This note concerns a DUF11 domain-containing protein from Deinococcus, and a nanobody modelled against it.

Target sequence: MSHLIRTVLLGAAVLGTLAGAAATTPSPLTLTAANLVVTQETRDGKKVEVLTDASKTQVVPGSVLSLTQTFKNVSKGVLSSIVLNMKVDPATTFQRATCTVGGVTTQYSTDGKTFAAAPLMKTVTVTENGKTVQKKVEVKPSEYTAVRWNIARLTAGQEGTCAIRVTVK

Starting nanobody, the first working design: QVQLVETGGGLVQPGGSLKLSCAASGSISSFLFMGWYRQAPGKQRELVATMFIPGKNNSEDSVKGRFTISRDNAKNTVYLQMNSLKPEDTAVYYCNAANDNHEDGGYWGQGTQVTVSS

The predicted pose of the binder on its target:
């Protein structure tokens, strides 16, 4: 069955009086994960993608998945500087990331520690004409191991979904 | 590229109803998000109603049960049923939708004007 990857990072929207009123205050941001299988159907002679719940579909090597996190600001205020992370399960190969809300900056990592905007670059050592030289080359998306979404703000009650598409190895 | 076209706006009296349609040029079966926004003159665009795969629907507090989002996958169309309309609902209404193959907040329609006045 597909792996569920959850990462929650808080935007600091809570002003300092809530601790006195409640010993524990619910998170101002809810997250719900859903794993979807991407299949193709033919409709009117055209191929279209269809998303179905992975729990109701057999997942095998070569299956394409959309791994989603749906979030909602359940506070009465604006949340700022929200960070969502998703690790790419080693049993899968990364294809792309998307987020349904605007004001999002998407960053990627190959080691889960250093994040930057795509395309990521790496230095490789190659031999040309018998000499060893260093070149910068683009890291392929298939080598990405983590995604980070930086969401500038969510107004009260605002919802969205961020997702990665992967292929099962 | 998916194109979205809103229809169904118009002039209506307070307490009346309208049903907005958002027709997509491609299949909506792959969309992770479909929603309606509105923008009144001099105000920021605000979310009105949302629908997420697998079919969860939500309405925002500002329209508290008066507006309902729905869809017809066979027609590739999303609807907004608006009931008990008030003058403060006057705005341009925009359809927005996104799949997991788009990087920047999805696709937007051009909008349809809704005017509620006596």
């Amino acid at each position: 069955m597909s792996h569920l990857i959850r990462t929650v990072l808080l935007g600091a929207a809570v002003l300092g009086t809530l601790a006195g009123a409640a010993a524990t205050t619910p998170s101002p941001l809810t997250l719900t994960a859903a794993n979807l299988v991407v299949t193709q159907e033919t409709r009117d002679g055209k191929k279209v993608e269809v998303l179905t719940d992975a729990s109701k579909t057999q997942v095998v090597p070569g299956s394409v998945l959309s791994l989603t996190q749906t979030f909602k600001n359940v506070s009465k205020g604006v949340l700022s500087s929200i960070v969502l992370n998703m690790k790419v399960d080693p049993a899968t190969t990364f294809q792309r990331a998307t987020c349904t809300v605007g004001g999002v900056t998407t960053q990627y990592s190959t080691d889960g520690k250093t994040f930057a905007a795509a395309p990521l670059m790496k230095t490789v050592t190659v031999t040309e004409n018998g000499k060893t030289v260093q070149k910068k080359v683009e890291v392929k998306p298939s080598e990405y191991t983590a995604v980070r979404w930086n969401i500038a703000r969510l107004t009260a009650g605002q919802e969205g979904t961020c997702a990665i598409r992967v292929t099962v190895k | 590229q998916v194109q979205l076209v809103e229809t169904g706006g118009g002039l209506v009296q307070p307490g009346g109803s309208l049903k907005l349609s958002c027709a997509a040029s491609g299949s909506i079966s792959s969309f992770l998000f479909m929603g309606w926004y509105r923008q009144a003159p001099g105000k920021q665009r605000e979310l009105v109603a949302t629908m997420f795969i697998p079919g969860k629907n939500n309405s925002e507090d500002s329209v508290k049960g008066r507006f309902t989002i729905s869809r017809d996958n066979a027609k590739n169309t999303v609807y907004l049923q608006m009931n008990s309309l008030k003058p403060e609902d006057t705005a341009v209404y925009y359809c927005n939708a996104a799949n997991d193959n788009h990087e920047d907040g999805g696709y937007w329609g051009q909008g349809t004007q809704v005017t509620v006045s006596s």

Every structure and outcome described here was computed by a model; none was measured in an experiment. Residues are numbered sequentially along each chain, not by an antibody numbering scheme.

## Candidate 1

The changes were proline in place of Ala98 and phenylalanine in place of Asp100, both in the binder's CDR3. Ala98 had rested against the target's Thr100. Asp100 had formed a salt bridge with the target's Arg165 and a hydrogen bond to its Ser66, although it also sat near the like-charged Glu49.

This pair was worth a look because, by prediction, it severely impaired binding to the target. The working design stayed as it was. The model could not settle on a placement for the new binder, so no new contacts could be read. A likely contributor was the lost negative charge, since phenylalanine cannot form a salt bridge with Arg165, but the proline was not tested separately.

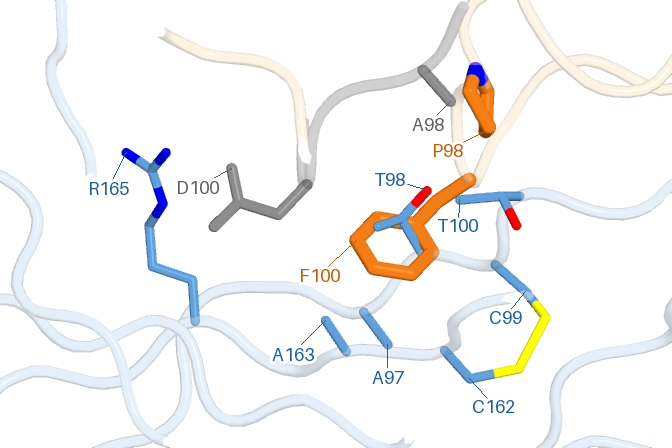
Phenylalanine in place of Asp100 and proline in place of Ala98, laid onto the earlier design's pose, near target residues Thr98, Thr100 and Arg165 (old side chains gray, new ones orange, target residues blue). These views use one predicted model apiece and draw its polar contacts as dashes; some don't hold up in repeat predictions, and the text doesn't count them.

## Candidate 2

The changes were asparagine in place of Phe52 in CDR2 and serine in place of Asn101 in CDR3. Phe52 had lain against the target's Thr70 and Glu159. Asn101 had made a hydrogen bond to the target's Arg96 and rested against it.

Relative to the working design, the pair was predicted to be beneficial for binding the target, and it was carried forward. Asn52 kept its contact with Thr70 and gained a hydrogen bond to Glu159, while Ser101 only grazed Arg96. The binder's Phe33 also came to rest on Glu159. A polar side chain probably suited the charged Glu159 better than phenylalanine did, though the two changes were not separated.

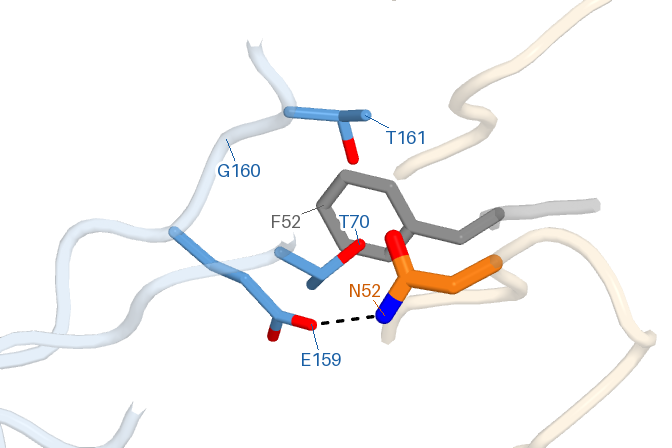
Asparagine in place of Phe52, near target residues Thr70, Glu159, Gly160 and Thr161.

## Candidate 3

The changes were lysine in place of Ser30 in CDR1 and leucine in place of Glu103 in CDR3. Ser30 had rested against the target's Glu49 and shared a backbone-to-backbone hydrogen bond with it. Glu103 had made only slight contact with the target's Thr98 and Cys99.

The modelled complex suggested that this pair, versus the working design, greatly loosened binding to the target. It was set aside. No reliable placement emerged, so the new side chains' contacts were unknown. Charge alone would have favored lysine beside Glu49, so the earlier contacts did not explain the result.

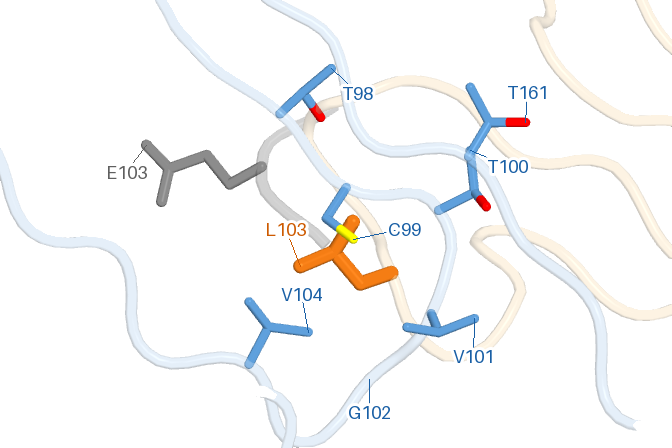
Leucine in place of Glu103, laid onto the earlier design's pose, near target residues Thr98, Cys99 and Thr100.

## Candidate 4

The changes were phenylalanine in place of Ser29 in CDR1 and alanine in place of Ser101 in CDR3. The side chain of Ser29 had made a hydrogen bond to the backbone of the target's Glu49. The residue also touched Val50 and shared a backbone-to-backbone hydrogen bond with Leu51. Ser101 had only grazed Arg96.

For binding to the target, the pair was predicted to be strongly detrimental, and the working design was kept. The modelled binder had no dependable position on the target. Phenylalanine is much larger than serine and cannot make its side-chain hydrogen bond, which may have contributed.

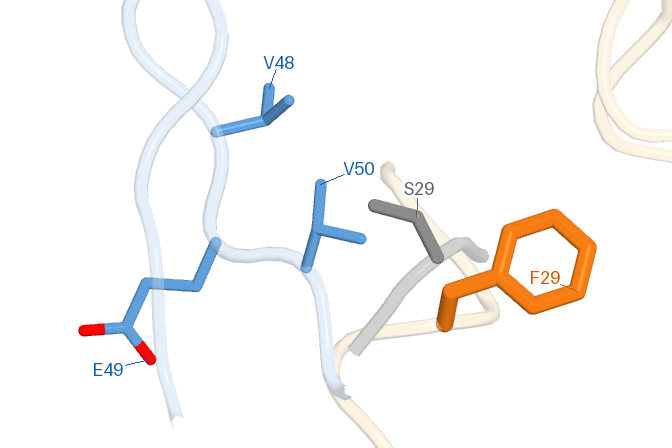
Phenylalanine in place of Ser29, laid onto the earlier design's pose, near target residues Val48, Glu49 and Val50.

## Candidate 5

The changes were threonine in place of Ser27 in CDR1 and tryptophan in place of Gly106 in CDR3. Ser27 had rested against the target's Val48, and Gly106 had lightly touched its Thr100.

Where these changes were made, this binder's predicted affinity slipped badly, and the working design did not change. The model gave no trustworthy arrangement of the interface. Tryptophan was by far the larger alteration in size and may have been the harder one to fit, but nothing here isolated it from the threonine.

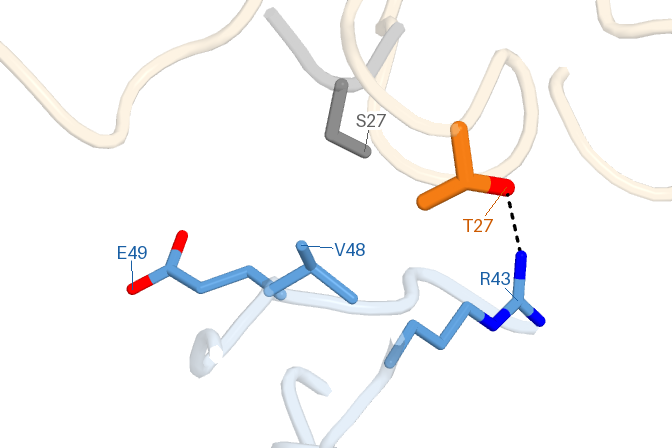
Threonine in place of Ser27, near target residues Arg43, Val48 and Glu49.

## Candidate 6

The changes were threonine in place of Asn57 in CDR2 and glutamate in place of His102 in CDR3. Asn57 had no steady contact with the target. His102 had made a hydrogen bond through its backbone to the target's Thr98.

The pair was worth a look because it was predicted to improve binding to the target, and it became the working design. Glu102 now rested against Arg96, while Thr57 still had no steady contact. Ser101 took over the backbone hydrogen bond to Thr98, Ile53 reached Leu51, and Gly105 formed a backbone-to-backbone hydrogen bond with Val101. Asn52 lost its contacts with Thr70 and Glu159. The opposite charges of Glu102 and Arg96 probably helped.

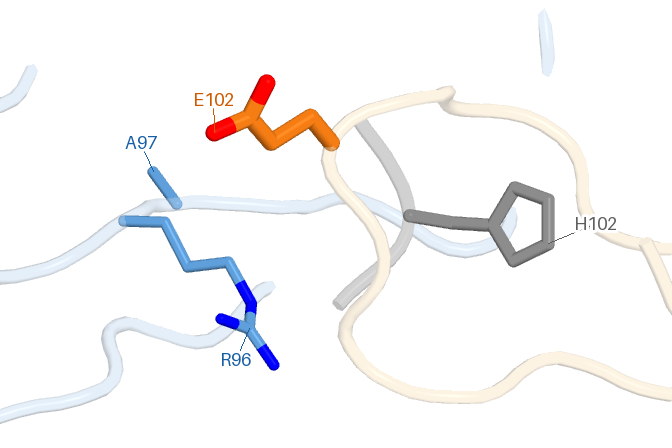
Glutamate in place of His102, with the old binder laid onto the new pose, near target residues Arg96 and Ala97.

## Candidate 7

The changes were glutamate in place of Phe33 in CDR1 and serine in place of Asn99 in CDR3. Phe33 had lain against the target's Thr100, Glu159 and Gly160, while Asn99 had only brushed Thr98.

Relative to the working design, the pair was predicted to be highly detrimental to binding the target, and it was dropped. The complex could not be modelled with confidence. Glutamate would have put a negative charge near the target's own Glu159, a likely source of repulsion.

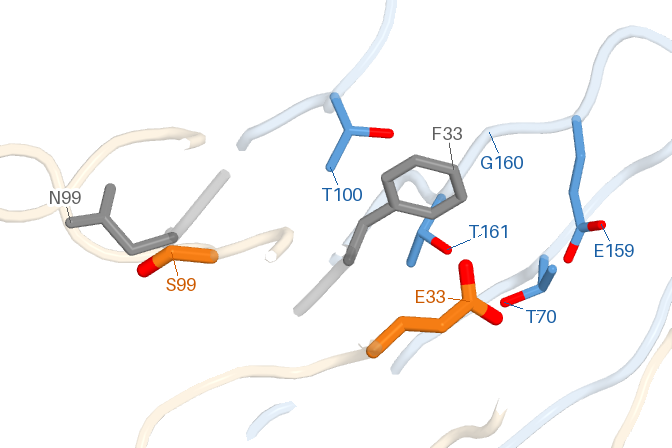
Glutamate in place of Phe33 and serine in place of Asn99, near target residues Thr70, Thr100, Glu159, Gly160 and Thr161.

## Candidate 8

The changes were valine in place of Ile28 and, again, glutamate in place of Phe33, both in CDR1. Ile28 had no steady contact with the target. Phe33 still lay against Thr100, Glu159 and Gly160.

The modelled complex suggested that this pair, versus the working design, greatly loosened binding to the target. Nothing was carried forward, and the binder's position was again uncertain. The same charge clash with Glu159 was the likeliest reason, as valine is a modest change at a position without steady contact.

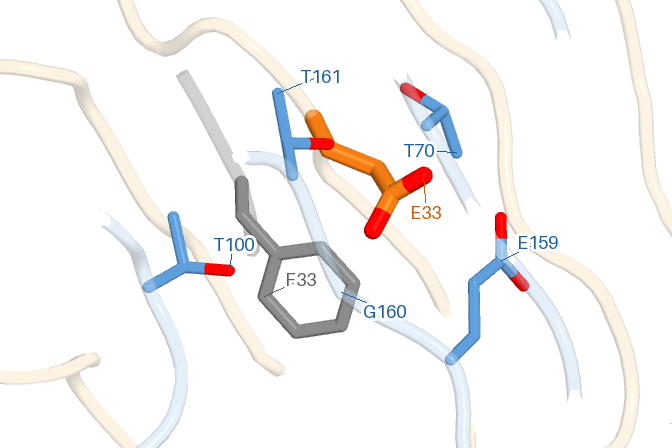
Glutamate in place of Phe33, near target residues Thr70, Thr100, Glu159, Gly160 and Thr161.

## Candidate 9

The changes were leucine in place of Ser29 and glycine in place of Ser30, neighbors in CDR1. Ser29 had made its side-chain hydrogen bond to the backbone of Glu49, touched Val50 and paired backbone to backbone with Leu51. Ser30 had paired with Glu49 in the same backbone fashion and rested against it.

For binding to the target, the pair was predicted to be strongly detrimental, so the working design remained. No firm interface was modelled. Leucine cannot make the hydrogen bond that Ser29 made, which may have mattered, but the glycine was not ruled out here.

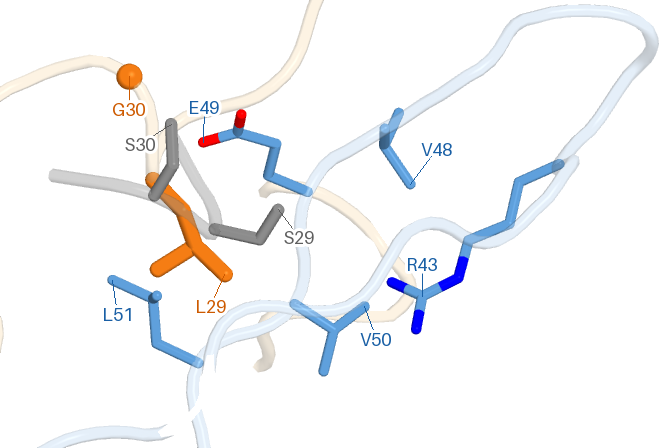
Leucine in place of Ser29 and glycine in place of Ser30, near target residues Arg43, Val48, Glu49, Val50 and Leu51.

## Candidate 10

The changes were glycine in place of Ser30 in CDR1 and valine in place of Ile53 in CDR2. Ser30 had the same contacts with Glu49 as before, and Ile53 had lain against the target's Leu36 and Leu51.

Where these changes were made, this binder's predicted affinity climbed, and the pair was carried forward. Gly30 kept the backbone-to-backbone hydrogen bond with Glu49 but lost the side-chain contact. Val53, still hydrophobic, kept both leucines. With so little altered, the contacts did not explain the gain.

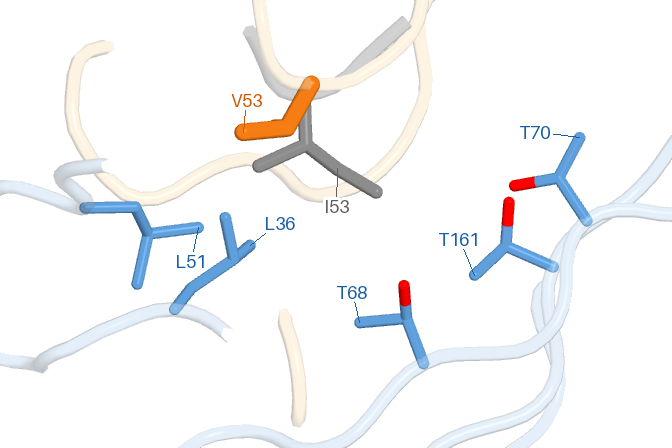
Valine in place of Ile53, near target residues Leu36, Leu51, Thr68, Thr70 and Thr161.

## Candidate 11

The changes were alanine in place of Ser101 and arginine in place of Gly106, both in CDR3. Ser101 had made a backbone hydrogen bond to Thr98, and Gly106 had lightly touched Thr100.

The pair was worth a look because, by prediction, it impaired binding to the target, and the working design stood. The backbone hydrogen bond of Ala101 went to Arg96 instead, and Arg106 rested on Thr100. Asp100 gained a hydrogen bond to Ser66 and contact with Thr98 but lost its salt bridge with Arg96. Phe33 lost Gly160, and Val53 lost Leu51. The missing salt bridge probably cost more than the new contacts returned.

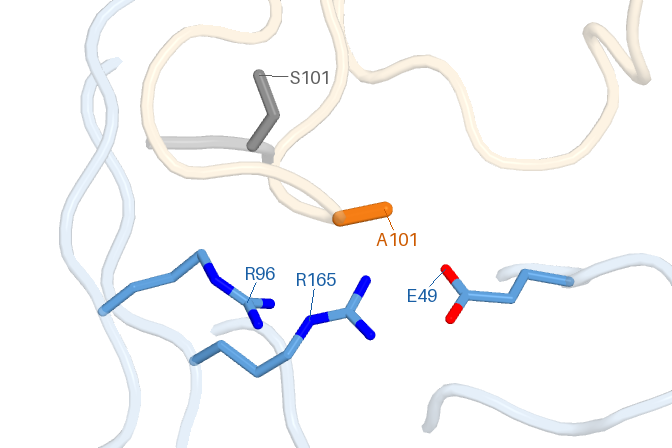
Alanine in place of Ser101, with the old binder laid onto the new pose, near target residues Glu49, Arg96 and Arg165.

## Candidate 12

The changes were isoleucine in place of Ala98 and serine in place of Asn99, both in CDR3. Ala98 had rested against Thr100, and Asn99 had barely met Thr98.

Relative to the working design, the pair was predicted to be highly detrimental to binding the target, and it was not adopted. Both new residues kept their predecessors' contacts. Asn52 gained hydrogen bonds to Glu159 and Thr161, and Asn58 gained one to Lys72. However, Phe33 left Glu159 and Gly160, and Asp100 lost its salt bridge with Arg96. The bulkier isoleucine may have disturbed these neighbors.

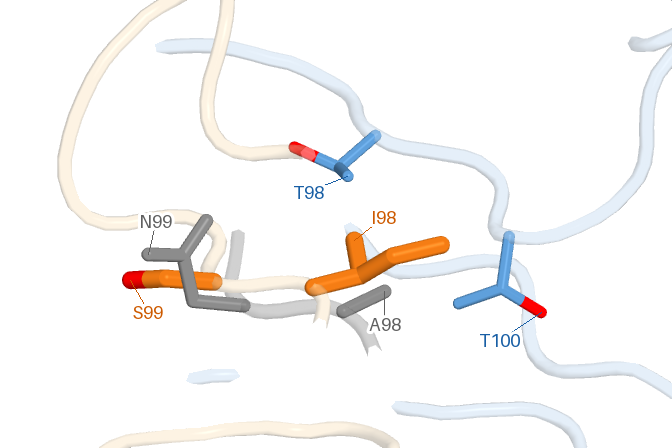
Isoleucine in place of Ala98 and serine in place of Asn99, near target residues Thr98 and Thr100.

## Candidate 13

The changes were leucine in place of Ser29 and glutamate in place of Phe33, both in CDR1. Ser29 had made its side-chain hydrogen bond to the backbone of Glu49 and touched Val50. Phe33 had covered Thr100, Glu159 and Gly160.

The modelled complex suggested that this pair, versus the working design, greatly loosened binding to the target. The working design was retained, and the new contacts could not be determined. Glutamate near Glu159 again offered a plausible reason, with leucine's share unknown.

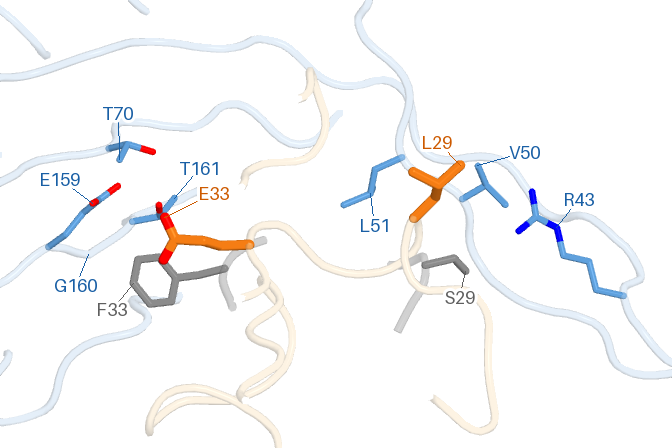
Leucine in place of Ser29 and glutamate in place of Phe33, near target residues Val50, Leu51, Glu159 and Gly160.

## Candidate 14

The changes were valine in place of Ile28 in CDR1 and isoleucine in place of Ala98 in CDR3. Ile28 had no steady contact with the target, while Ala98 rested against Thr100.

For binding to the target, the pair was predicted to be strongly detrimental, and it went no further. The model was unsure where the binder sat. The added bulk at position 98 was the likelier problem, though this remained an inference.

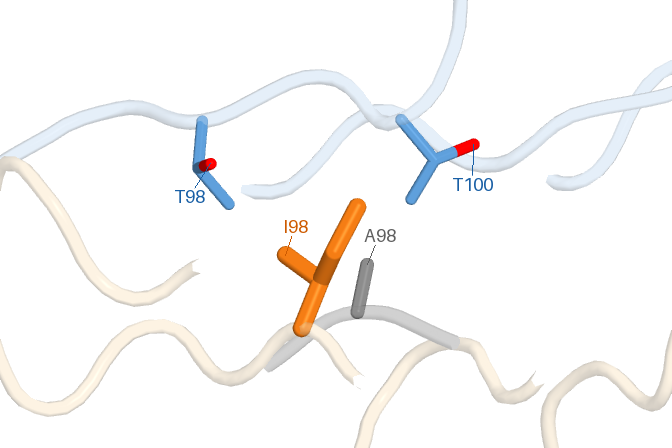
Isoleucine in place of Ala98, near target residues Thr98 and Thr100.

## Candidate 15

The changes were valine in place of Ile28 in CDR1 and alanine in place of Ser101 in CDR3. Ile28 had no steady contact, and Ser101 had its backbone hydrogen bond to Thr98.

Where these changes were made, this binder's predicted affinity slipped badly, leaving the working design in place. Val28 also had no steady contact. Ala101 only skimmed Arg96, and the hydrogen bond to Thr98 was gone. That loss probably contributed, but seemed small for so large a drop.

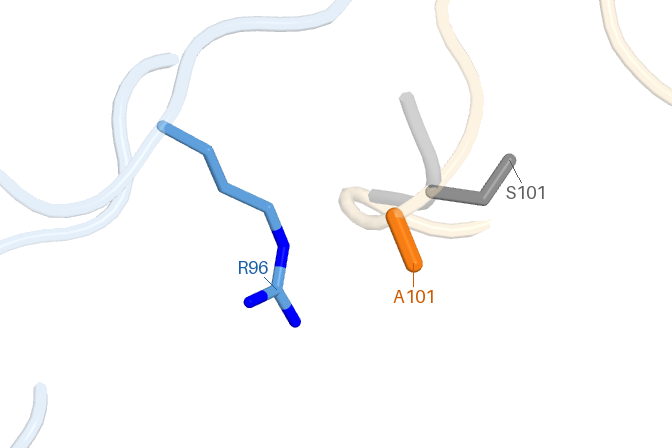
Alanine in place of Ser101, near target residue Arg96.

## Candidate 16

The changes were valine in place of Ile28 in CDR1 and leucine in place of Pro54 in CDR2. Neither old residue had a steady contact with the target.

The pair was worth a look because, by prediction, it impaired binding to the target, and it was not kept. Val28 remained without steady contact, whereas Leu54 rested against the target's Ala34 and Asp53. The added contact did not explain the decline, although a hydrophobic leucine was probably a poor match for the charged Asp53.

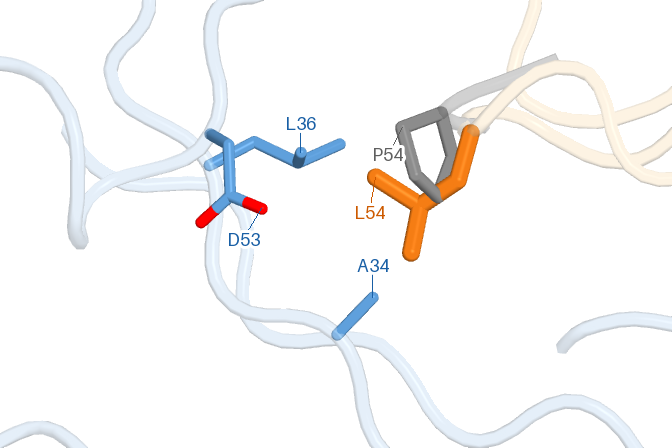
Leucine in place of Pro54, near target residues Ala34, Leu36 and Asp53.

## Candidate 17

The changes were tyrosine in place of Asp100 and alanine in place of Ser101, both in CDR3. Asp100 had formed salt bridges with Arg96 and Arg165 and a backbone hydrogen bond to Arg96, while sitting near Glu49. Ser101 had its backbone hydrogen bond to Thr98.

Relative to the working design, the pair was predicted to be highly detrimental to binding the target, and it was rejected. The new interface could not be modelled reliably. Tyrosine carries no negative charge to pair with the two arginines, a likely part of the loss.

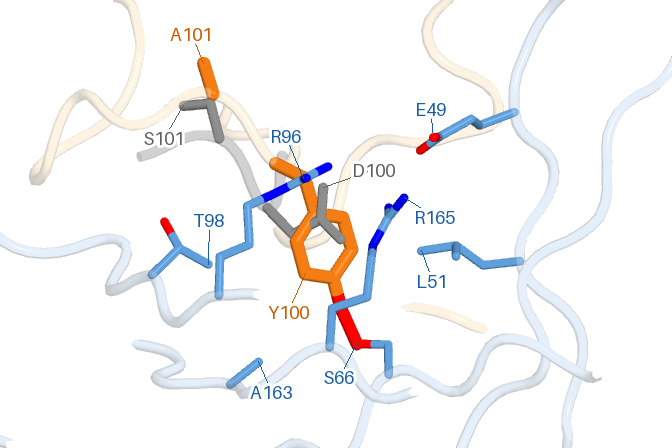
Tyrosine in place of Asp100 and alanine in place of Ser101, near target residues Glu49, Ser66, Arg96, Thr98 and Arg165.

## Final design

The best design overall was the one established by candidate 10. It was predicted to bind far better than the starting nanobody, with moderate confidence in its interface.

Final nanobody: QVQLVETGGGLVQPGGSLKLSCAASGSISGFLFMGWYRQAPGKQRELVATMNVPGKTNSEDSVKGRFTISRDNAKNTVYLQMNSLKPEDTAVYYCNAANDSEEDGGYWGQGTQVTVSS

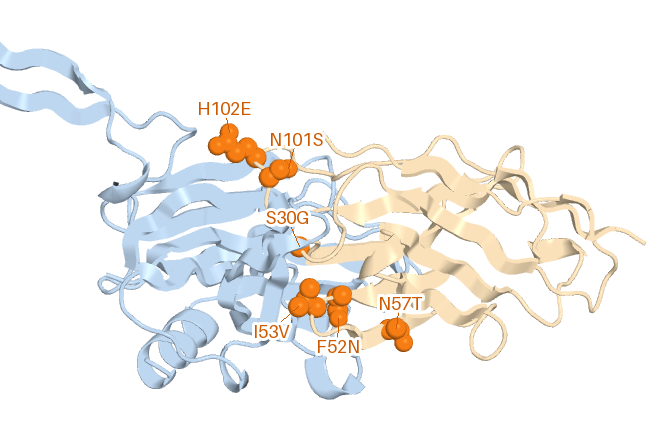
The whole final complex, with the target in pale blue, the binder in pale orange, and the side chains that differ from the start as orange spheres.

## What this target asks of a binder

The predictions favored a negative charge at binder position 100, facing the target's Arg96 and Arg165; both aromatic replacements failed, though each had a partner. Glutamate at 102, beside Arg96, arrived in a successful pair.

They also favored an aromatic side chain at 33, over Thr100, Glu159 and Gly160. Glutamate there failed with three different partners. At 29, small, polar serine suited the backbone of Glu49, and larger hydrophobic residues failed in every pairing. Glycine was accepted at 30 alongside Val53, which kept a hydrophobic contact with Leu36 and Leu51.

At 98, small alanine was favored over proline or isoleucine. At 101, serine was accepted, while alanine failed in four pairings, never alone. Bulk at 106 and leucine at 54 were also best avoided, with the same caution about shared changes.